Changing a nanobody against a bacterial NADAR family protein

Target sequence: MQEVYYFQAQKFVGTPHADQIRQVKTPKDAARMGRERSRPLRPDWEQVKDDIMRKAVLRKFETHADIREELLSTGDELIVENAPGDYYWGCGADGSGKNMLGQILVEVREIVRLSNQQ

Starting nanobody: QVQLVESGGGLVQAGGSLRLSCTASGYTSGITVLAWYRQAPGKERELVAAISRGGLAYYADSVKGRFTISRDNTKNTVSLQMDSLKPEDTAVYYCNAQVFLRREGLRLAFWGQGTQVTVSS

The site combines two helical stretches of the target, Asp51 to Leu58 and Val106 to Ser115, with nearby loop residues including Asp76 to Leu78. Nanobody residues are numbered sequentially. All structures and shifts in binding here are computed, and none is confirmed by measurement. Each step alters the parent sequence, the best nanobody so far, which stays in place unless a replacement is stated.

1. Consider p.Tyr58Asp, in CDR2, where the tyrosine rests on target Ile111 and Ser115. Does it raise, lower or preserve predicted binding? It lowers it. The aspartate touches target Leu58 and Ile111 but lies near Glu62, and the nanobody's Gly54 loses its hydrogen bond to target Glu107. Charge repulsion and the missing ring probably both contribute.

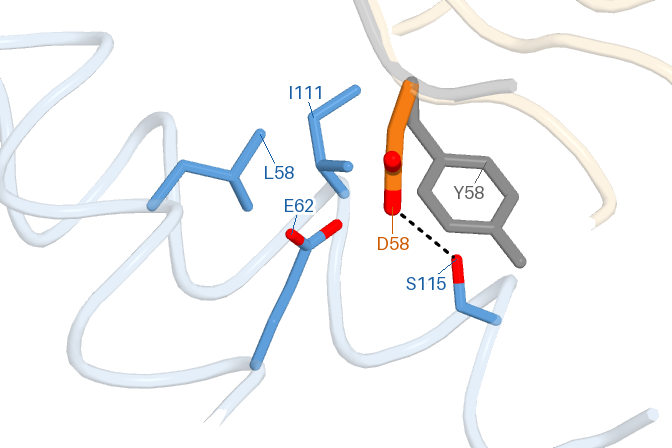
p.Tyr58Asp, with the old side chain gray, the new one orange, and target Leu58, Glu62, Ile111 and Ser115 blue. Here and below, any dashes link polar atoms that lie close in one sampled model; the text follows the consensus of the predictions, so the two can differ.

2. Val33, in CDR1, contacts target Glu110, Ile111 and Leu114; Leu56, in CDR2, contacts target Arg54, Leu58, Val108 and Ile111. Do p.Val33Lys and p.Leu56Met together help, hurt or leave binding alone? They are predicted to hurt badly, and no reliable pose emerges. Lysine may suit this largely nonpolar patch poorly, but neither change is tested alone.

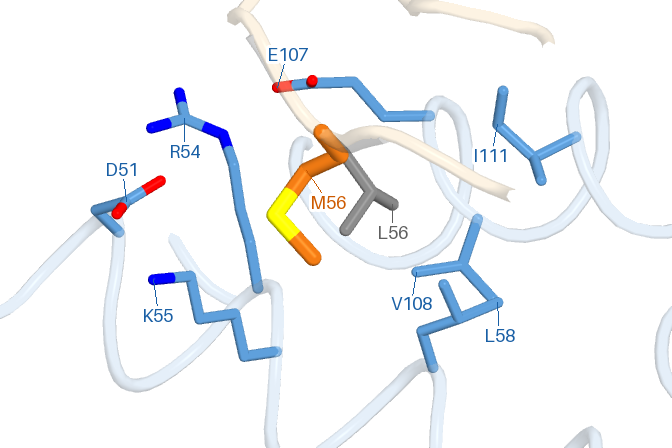
p.Leu56Met, laid onto the parent's pose, near target Arg54, Leu58, Val108 and Ile111.

3. Ser52, in CDR2, hydrogen-bonds to target Glu107 and sits against Ile111. Does p.Ser52Val reduce predicted binding? Yes, and the nanobody's placement becomes uncertain. Valine has no hydroxyl to offer the glutamate, which is a likely cause.

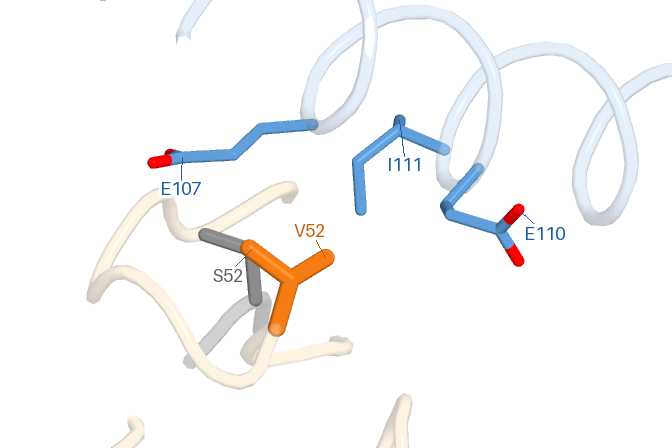
p.Ser52Val beside target Glu107, Glu110 and Ile111.

4. In CDR3, Gln98 touches target Leu114, while Ala109 makes no lasting contact. Is p.Gln98Glu with p.Ala109Pro favourable or unfavourable? It is predicted to be favourable, and this becomes the parent sequence. Glu98 lies near the like-charged target Glu110, Pro109 makes no lasting contact either, and several contacts with target Ile111 disappear. The nanobody's Arg102 gains a hydrogen bond to the backbone of target Asp76. Proline might steady the loop, but the contacts explain little and neither change can be credited alone.

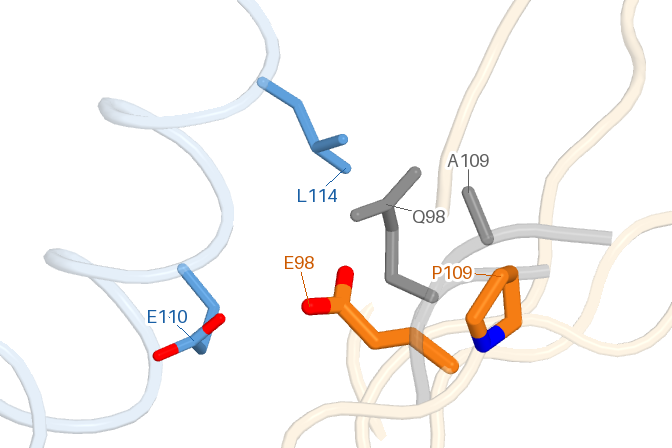
p.Gln98Glu and p.Ala109Pro, with target Glu110 and Leu114.

5. Leu56 lies against target Arg54, Leu58 and Val108. Arg107, in CDR3, forms a salt bridge with target Asp76 and leans on Arg113. What do p.Leu56Trp and p.Arg107Lys do to binding? The pair lowers it sharply in the prediction, leaving no dependable pose. Tryptophan may be too bulky, or lysine a poor substitute for arginine's broad charged tip.

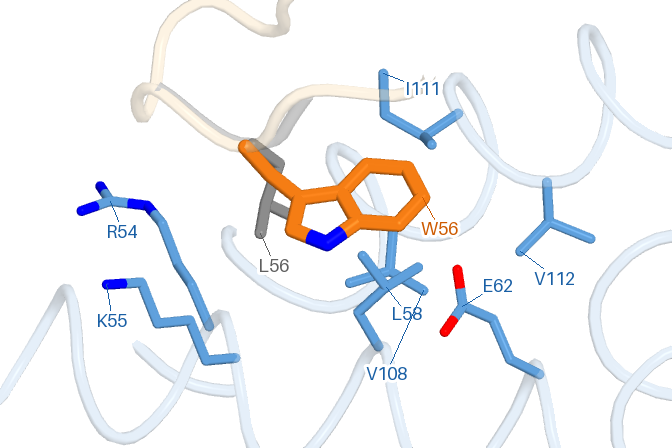
p.Leu56Trp, laid onto the parent's pose, near target Arg54, Leu58, Val108 and Ile111.

6. Rate p.Ser52Tyr, which replaces the serine bonded to target Glu107: does it help, hurt or make no difference? It hurts predicted binding severely, and the complex cannot be placed with confidence. Tyrosine has a hydroxyl, but at the far end of a large ring. With step 3, this suggests that the position needs a hydrogen-bond donor that is also small.

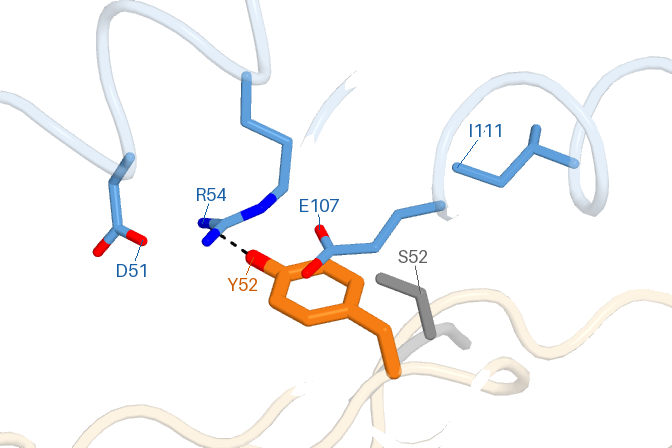
p.Ser52Tyr among target Asp51, Arg54, Glu107 and Ile111.

7. In CDR3, Phe100 rests on target Asp76, while Arg102 bonds to that residue's backbone and touches Leu78. Do p.Phe100Tyr and p.Arg102Tyr reduce predicted binding? Yes, they reduce it. Tyr100 now bonds to the Asp76 backbone, and Tyr102 keeps only the Leu78 contact. The new bond may not make up for losing a positive charge beside this acidic loop.

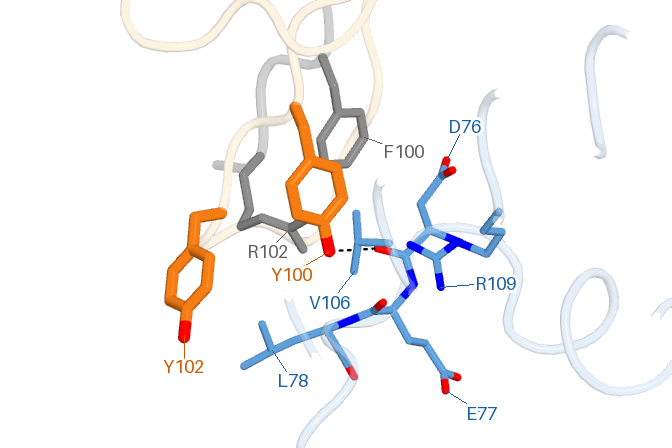
p.Phe100Tyr and p.Arg102Tyr by target Asp76, Glu77 and Leu78.

8. Glu98 sits near target Glu110, and Phe100 against Asp76. Is p.Glu98Pro with p.Phe100Tyr favourable or unfavourable? The prediction is unfavourable. Pro98 has no stable contact, Tyr100 touches Asp76 without bonding to it, and the nanobody's Arg102 loses its hold on the target loop. Proline may distort CDR3, though the tyrosine could share the blame.

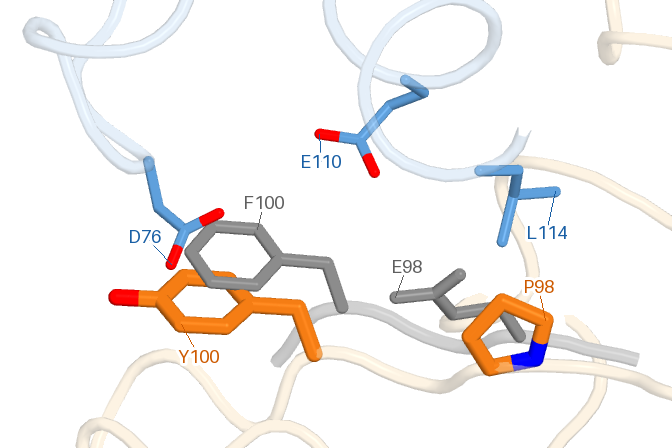
p.Glu98Pro and p.Phe100Tyr, with target Asp76, Glu110 and Leu114.

9. Consider p.Ser52Arg with p.Arg107Val, replacing the partners of target Glu107 and Asp76, respectively. Does predicted binding rise, fall or hold? It falls steeply, with no trustworthy pose. Arginine could complement Glu107 in charge but may not fit, and valine cannot form a salt bridge. Either could be responsible.

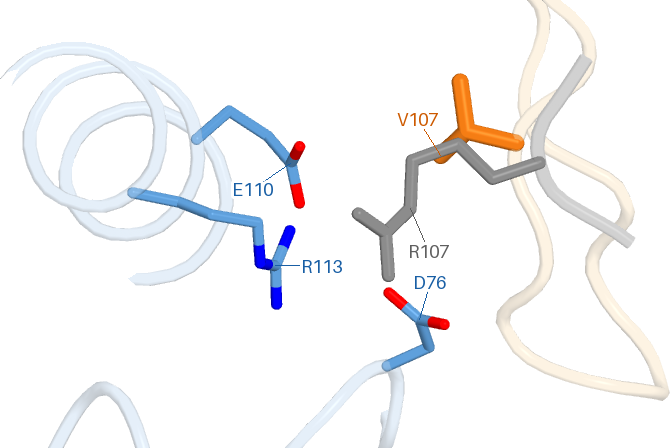
p.Arg107Val, laid onto the parent's pose, near target Asp76, Glu110 and Arg113.

10. Arg102 reaches the target's Asp76 backbone and Leu78. Does p.Arg102Ile help, hurt or leave binding as it is? It is predicted to hurt. Isoleucine makes no persistent contact with the target, probably because it is too short, and its side chain cannot donate a hydrogen bond.

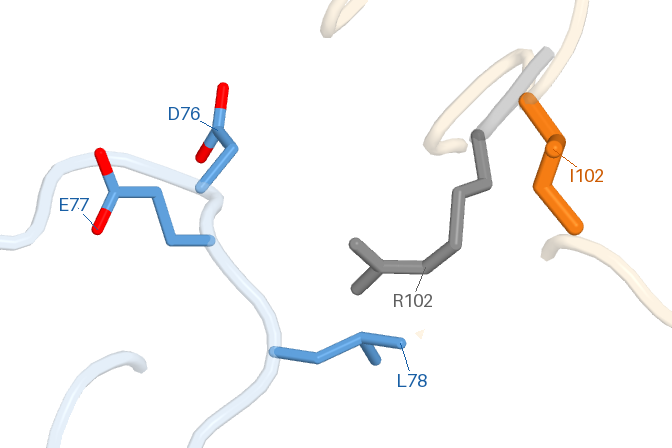
p.Arg102Ile beside target Asp76, Glu77 and Leu78.

11. Does p.Arg102Phe, replacing the same link to target Asp76 and Leu78, reduce predicted binding? Yes. The ring only grazes Leu78. The nanobody's Arg107 gains a salt bridge to target Glu110, as it does in steps 7 and 8, without offsetting the loss. Position 102 seems to need arginine's reach and polar tip more than nonpolar bulk.

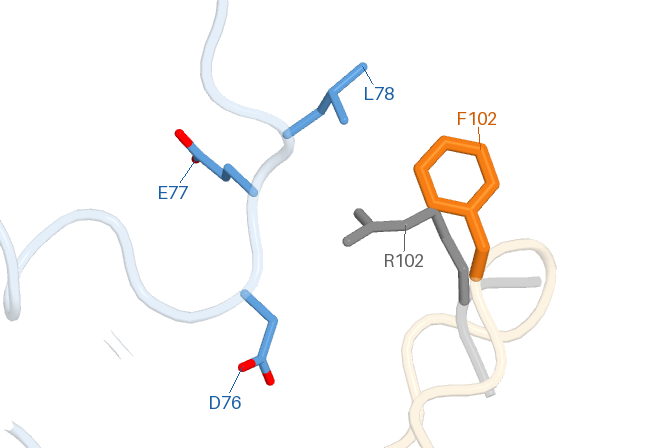
p.Arg102Phe beside target Asp76, Glu77 and Leu78.

12. Arg107 pairs with target Asp76 and lies along Arg113. Is p.Arg107Tyr favourable or unfavourable? It is computed to be unfavourable. Tyrosine touches target Asp76, Glu110 and Arg113 and hydrogen-bonds to Glu110, but the salt bridge is gone, and the nanobody's Arg102 lets go of Asp76 and Leu78. The ionic link apparently outweighs the added packing.

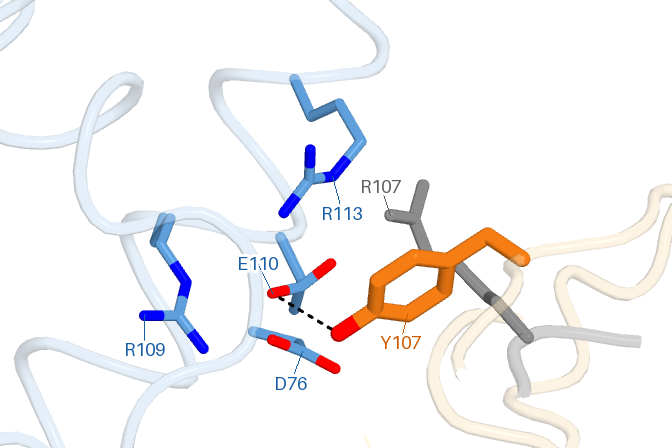
p.Arg107Tyr among target Asp76, Arg109, Glu110 and Arg113.

13. Consider p.Ala50Phe, in CDR2, where alanine just brushes target Leu114. Does it raise, lower or preserve predicted binding? It lowers it. The ring meets target Ile111, Leu114 and Ser115, while the nanobody's Leu56 shifts from target Val108 to Ile111. Crowding may nudge CDR2 out of place, though the contacts give no clear explanation.

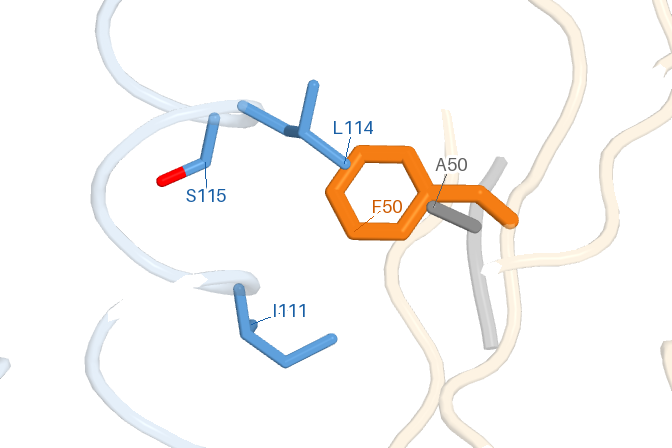
p.Ala50Phe against target Ile111, Leu114 and Ser115.

14. Rate p.Arg107Val alone, replacing the arginine that pairs with target Asp76: helpful, harmful or neutral? It is very harmful to predicted binding, and no convincing pose remains. This change could therefore account for step 9 by itself. Valine probably fares worse than tyrosine because it gives up reach and hydrogen bonding as well as charge.

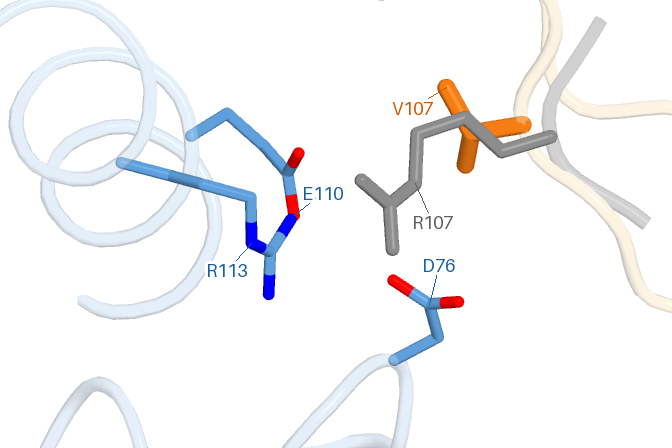
p.Arg107Val near target Asp76, Glu110 and Arg113.

15. Val33 touches target Glu110 and Leu114. Does p.Val33Ile reduce predicted binding? No, it increases it, and the variant becomes the parent sequence. Isoleucine touches the same residues, while salt bridges appear from nanobody Glu98 to target Arg113 and from nanobody Arg107 to target Glu110. The extra carbon may improve the nonpolar fit and help seat CDR3.

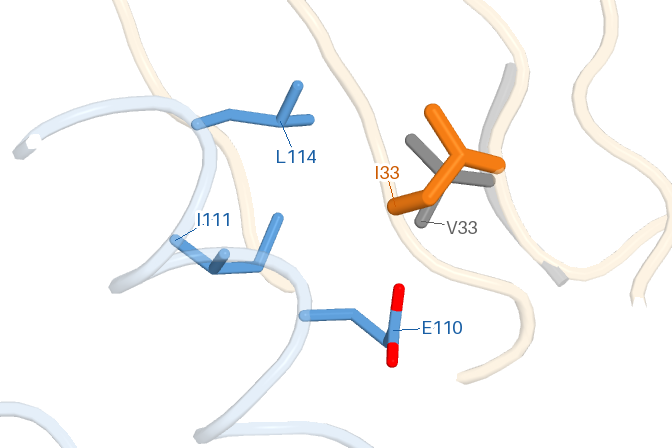
p.Val33Ile beside target Glu110, Ile111 and Leu114.

16. Gly54, in CDR2, bonds through its backbone to target Glu107, and Leu56 contacts target Arg54, Leu58, Glu107, Val108 and Ile111. Is p.Gly54Arg with p.Leu56Tyr favourable or unfavourable? It is strongly unfavourable in the prediction, with no credible pose. The new arginine may be repelled by target Arg54, or the tyrosine may overfill the space leucine occupies.

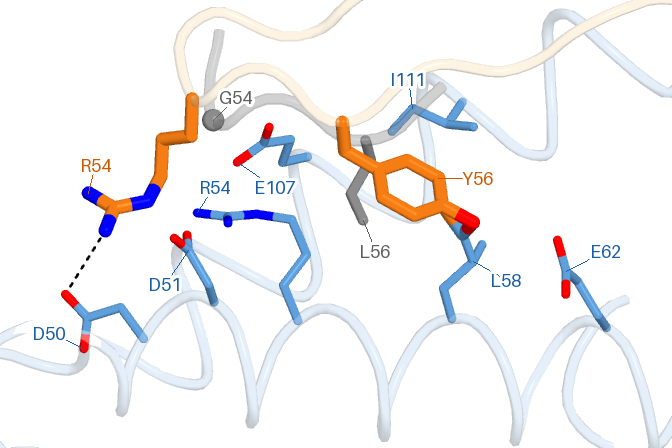
p.Gly54Arg and p.Leu56Tyr, with target Asp51, Arg54, Leu58, Glu107 and Ile111.

17. Consider p.Gly105Arg, at a CDR3 position with no regular target contact. Does predicted binding rise, fall or hold? It holds at about the same level, and the change is not kept. Arginine forms a salt bridge with target Glu77, but such a pair at the interface's edge may add little in competition with water.

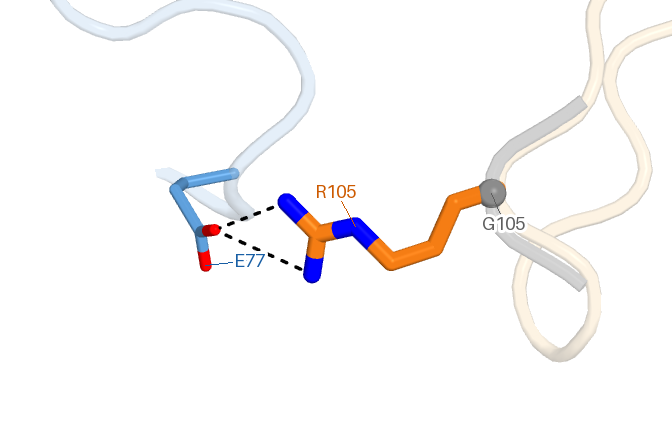
p.Gly105Arg with target Glu77.

18. Gly54 offers target Glu107 only a backbone hydrogen bond. Does p.Gly54His help, hurt or make no difference? It is predicted to help, and this becomes the parent sequence. Histidine keeps the backbone bond, and it also hydrogen-bonds to and rests against both target Arg54 and Glu107. The nanobody's Leu56 trades contact with target Glu107 for Lys55. A ring that can both donate and accept hydrogen bonds plausibly suits these oppositely charged neighbours.

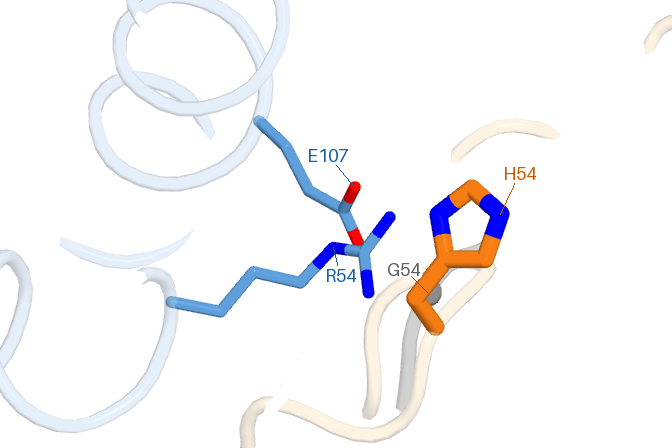
p.Gly54His with target Arg54 and Glu107.

The best design overall carries p.Val33Ile, p.Gly54His, p.Gln98Glu and p.Ala109Pro. Its predicted binding is far better than that of the starting nanobody, and its interface is modelled with confidence.

Final nanobody: QVQLVESGGGLVQAGGSLRLSCTASGYTSGITILAWYRQAPGKERELVAAISRHGLAYYADSVKGRFTISRDNTKNTVSLQMDSLKPEDTAVYYCNAEVFLRREGLRLPFWGQGTQVTVSS

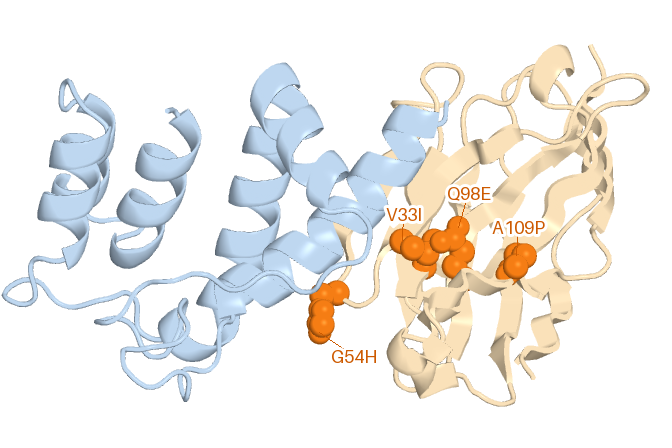
The final complex, with the target pale blue, the nanobody pale orange and the changed side chains as orange spheres.

Against this target's helices, the predictions favour a small hydrogen-bond donor, Ser52, for target Glu107, and His54 to link target Glu107 with Arg54. They favour moderately sized nonpolar side chains nearby: Ile33 against target Glu110 and Leu114, and Leu56 against target Arg54, Lys55, Leu58 and Val108, although leucine is only ever replaced alongside another change. Tyr58 supplies a ring over target Ser115 and Gln118.

At the acidic loop, the predictions favour long, positive side chains: Arg102 for the backbone of target Asp76, and Arg107 for salt bridges with target Asp76 and Glu110. Phe100 rests on the same aspartate. Glu98 pairs with target Arg113, but its benefit is not separated from that of Pro109.

The predictions argue against a large ring at nanobody position 50, a bulky or nonpolar residue at 52, aspartate at 58, and uncharged replacements at 102 or 107. Extra contacts, as in steps 12, 13 and 17, do not by themselves improve predicted binding.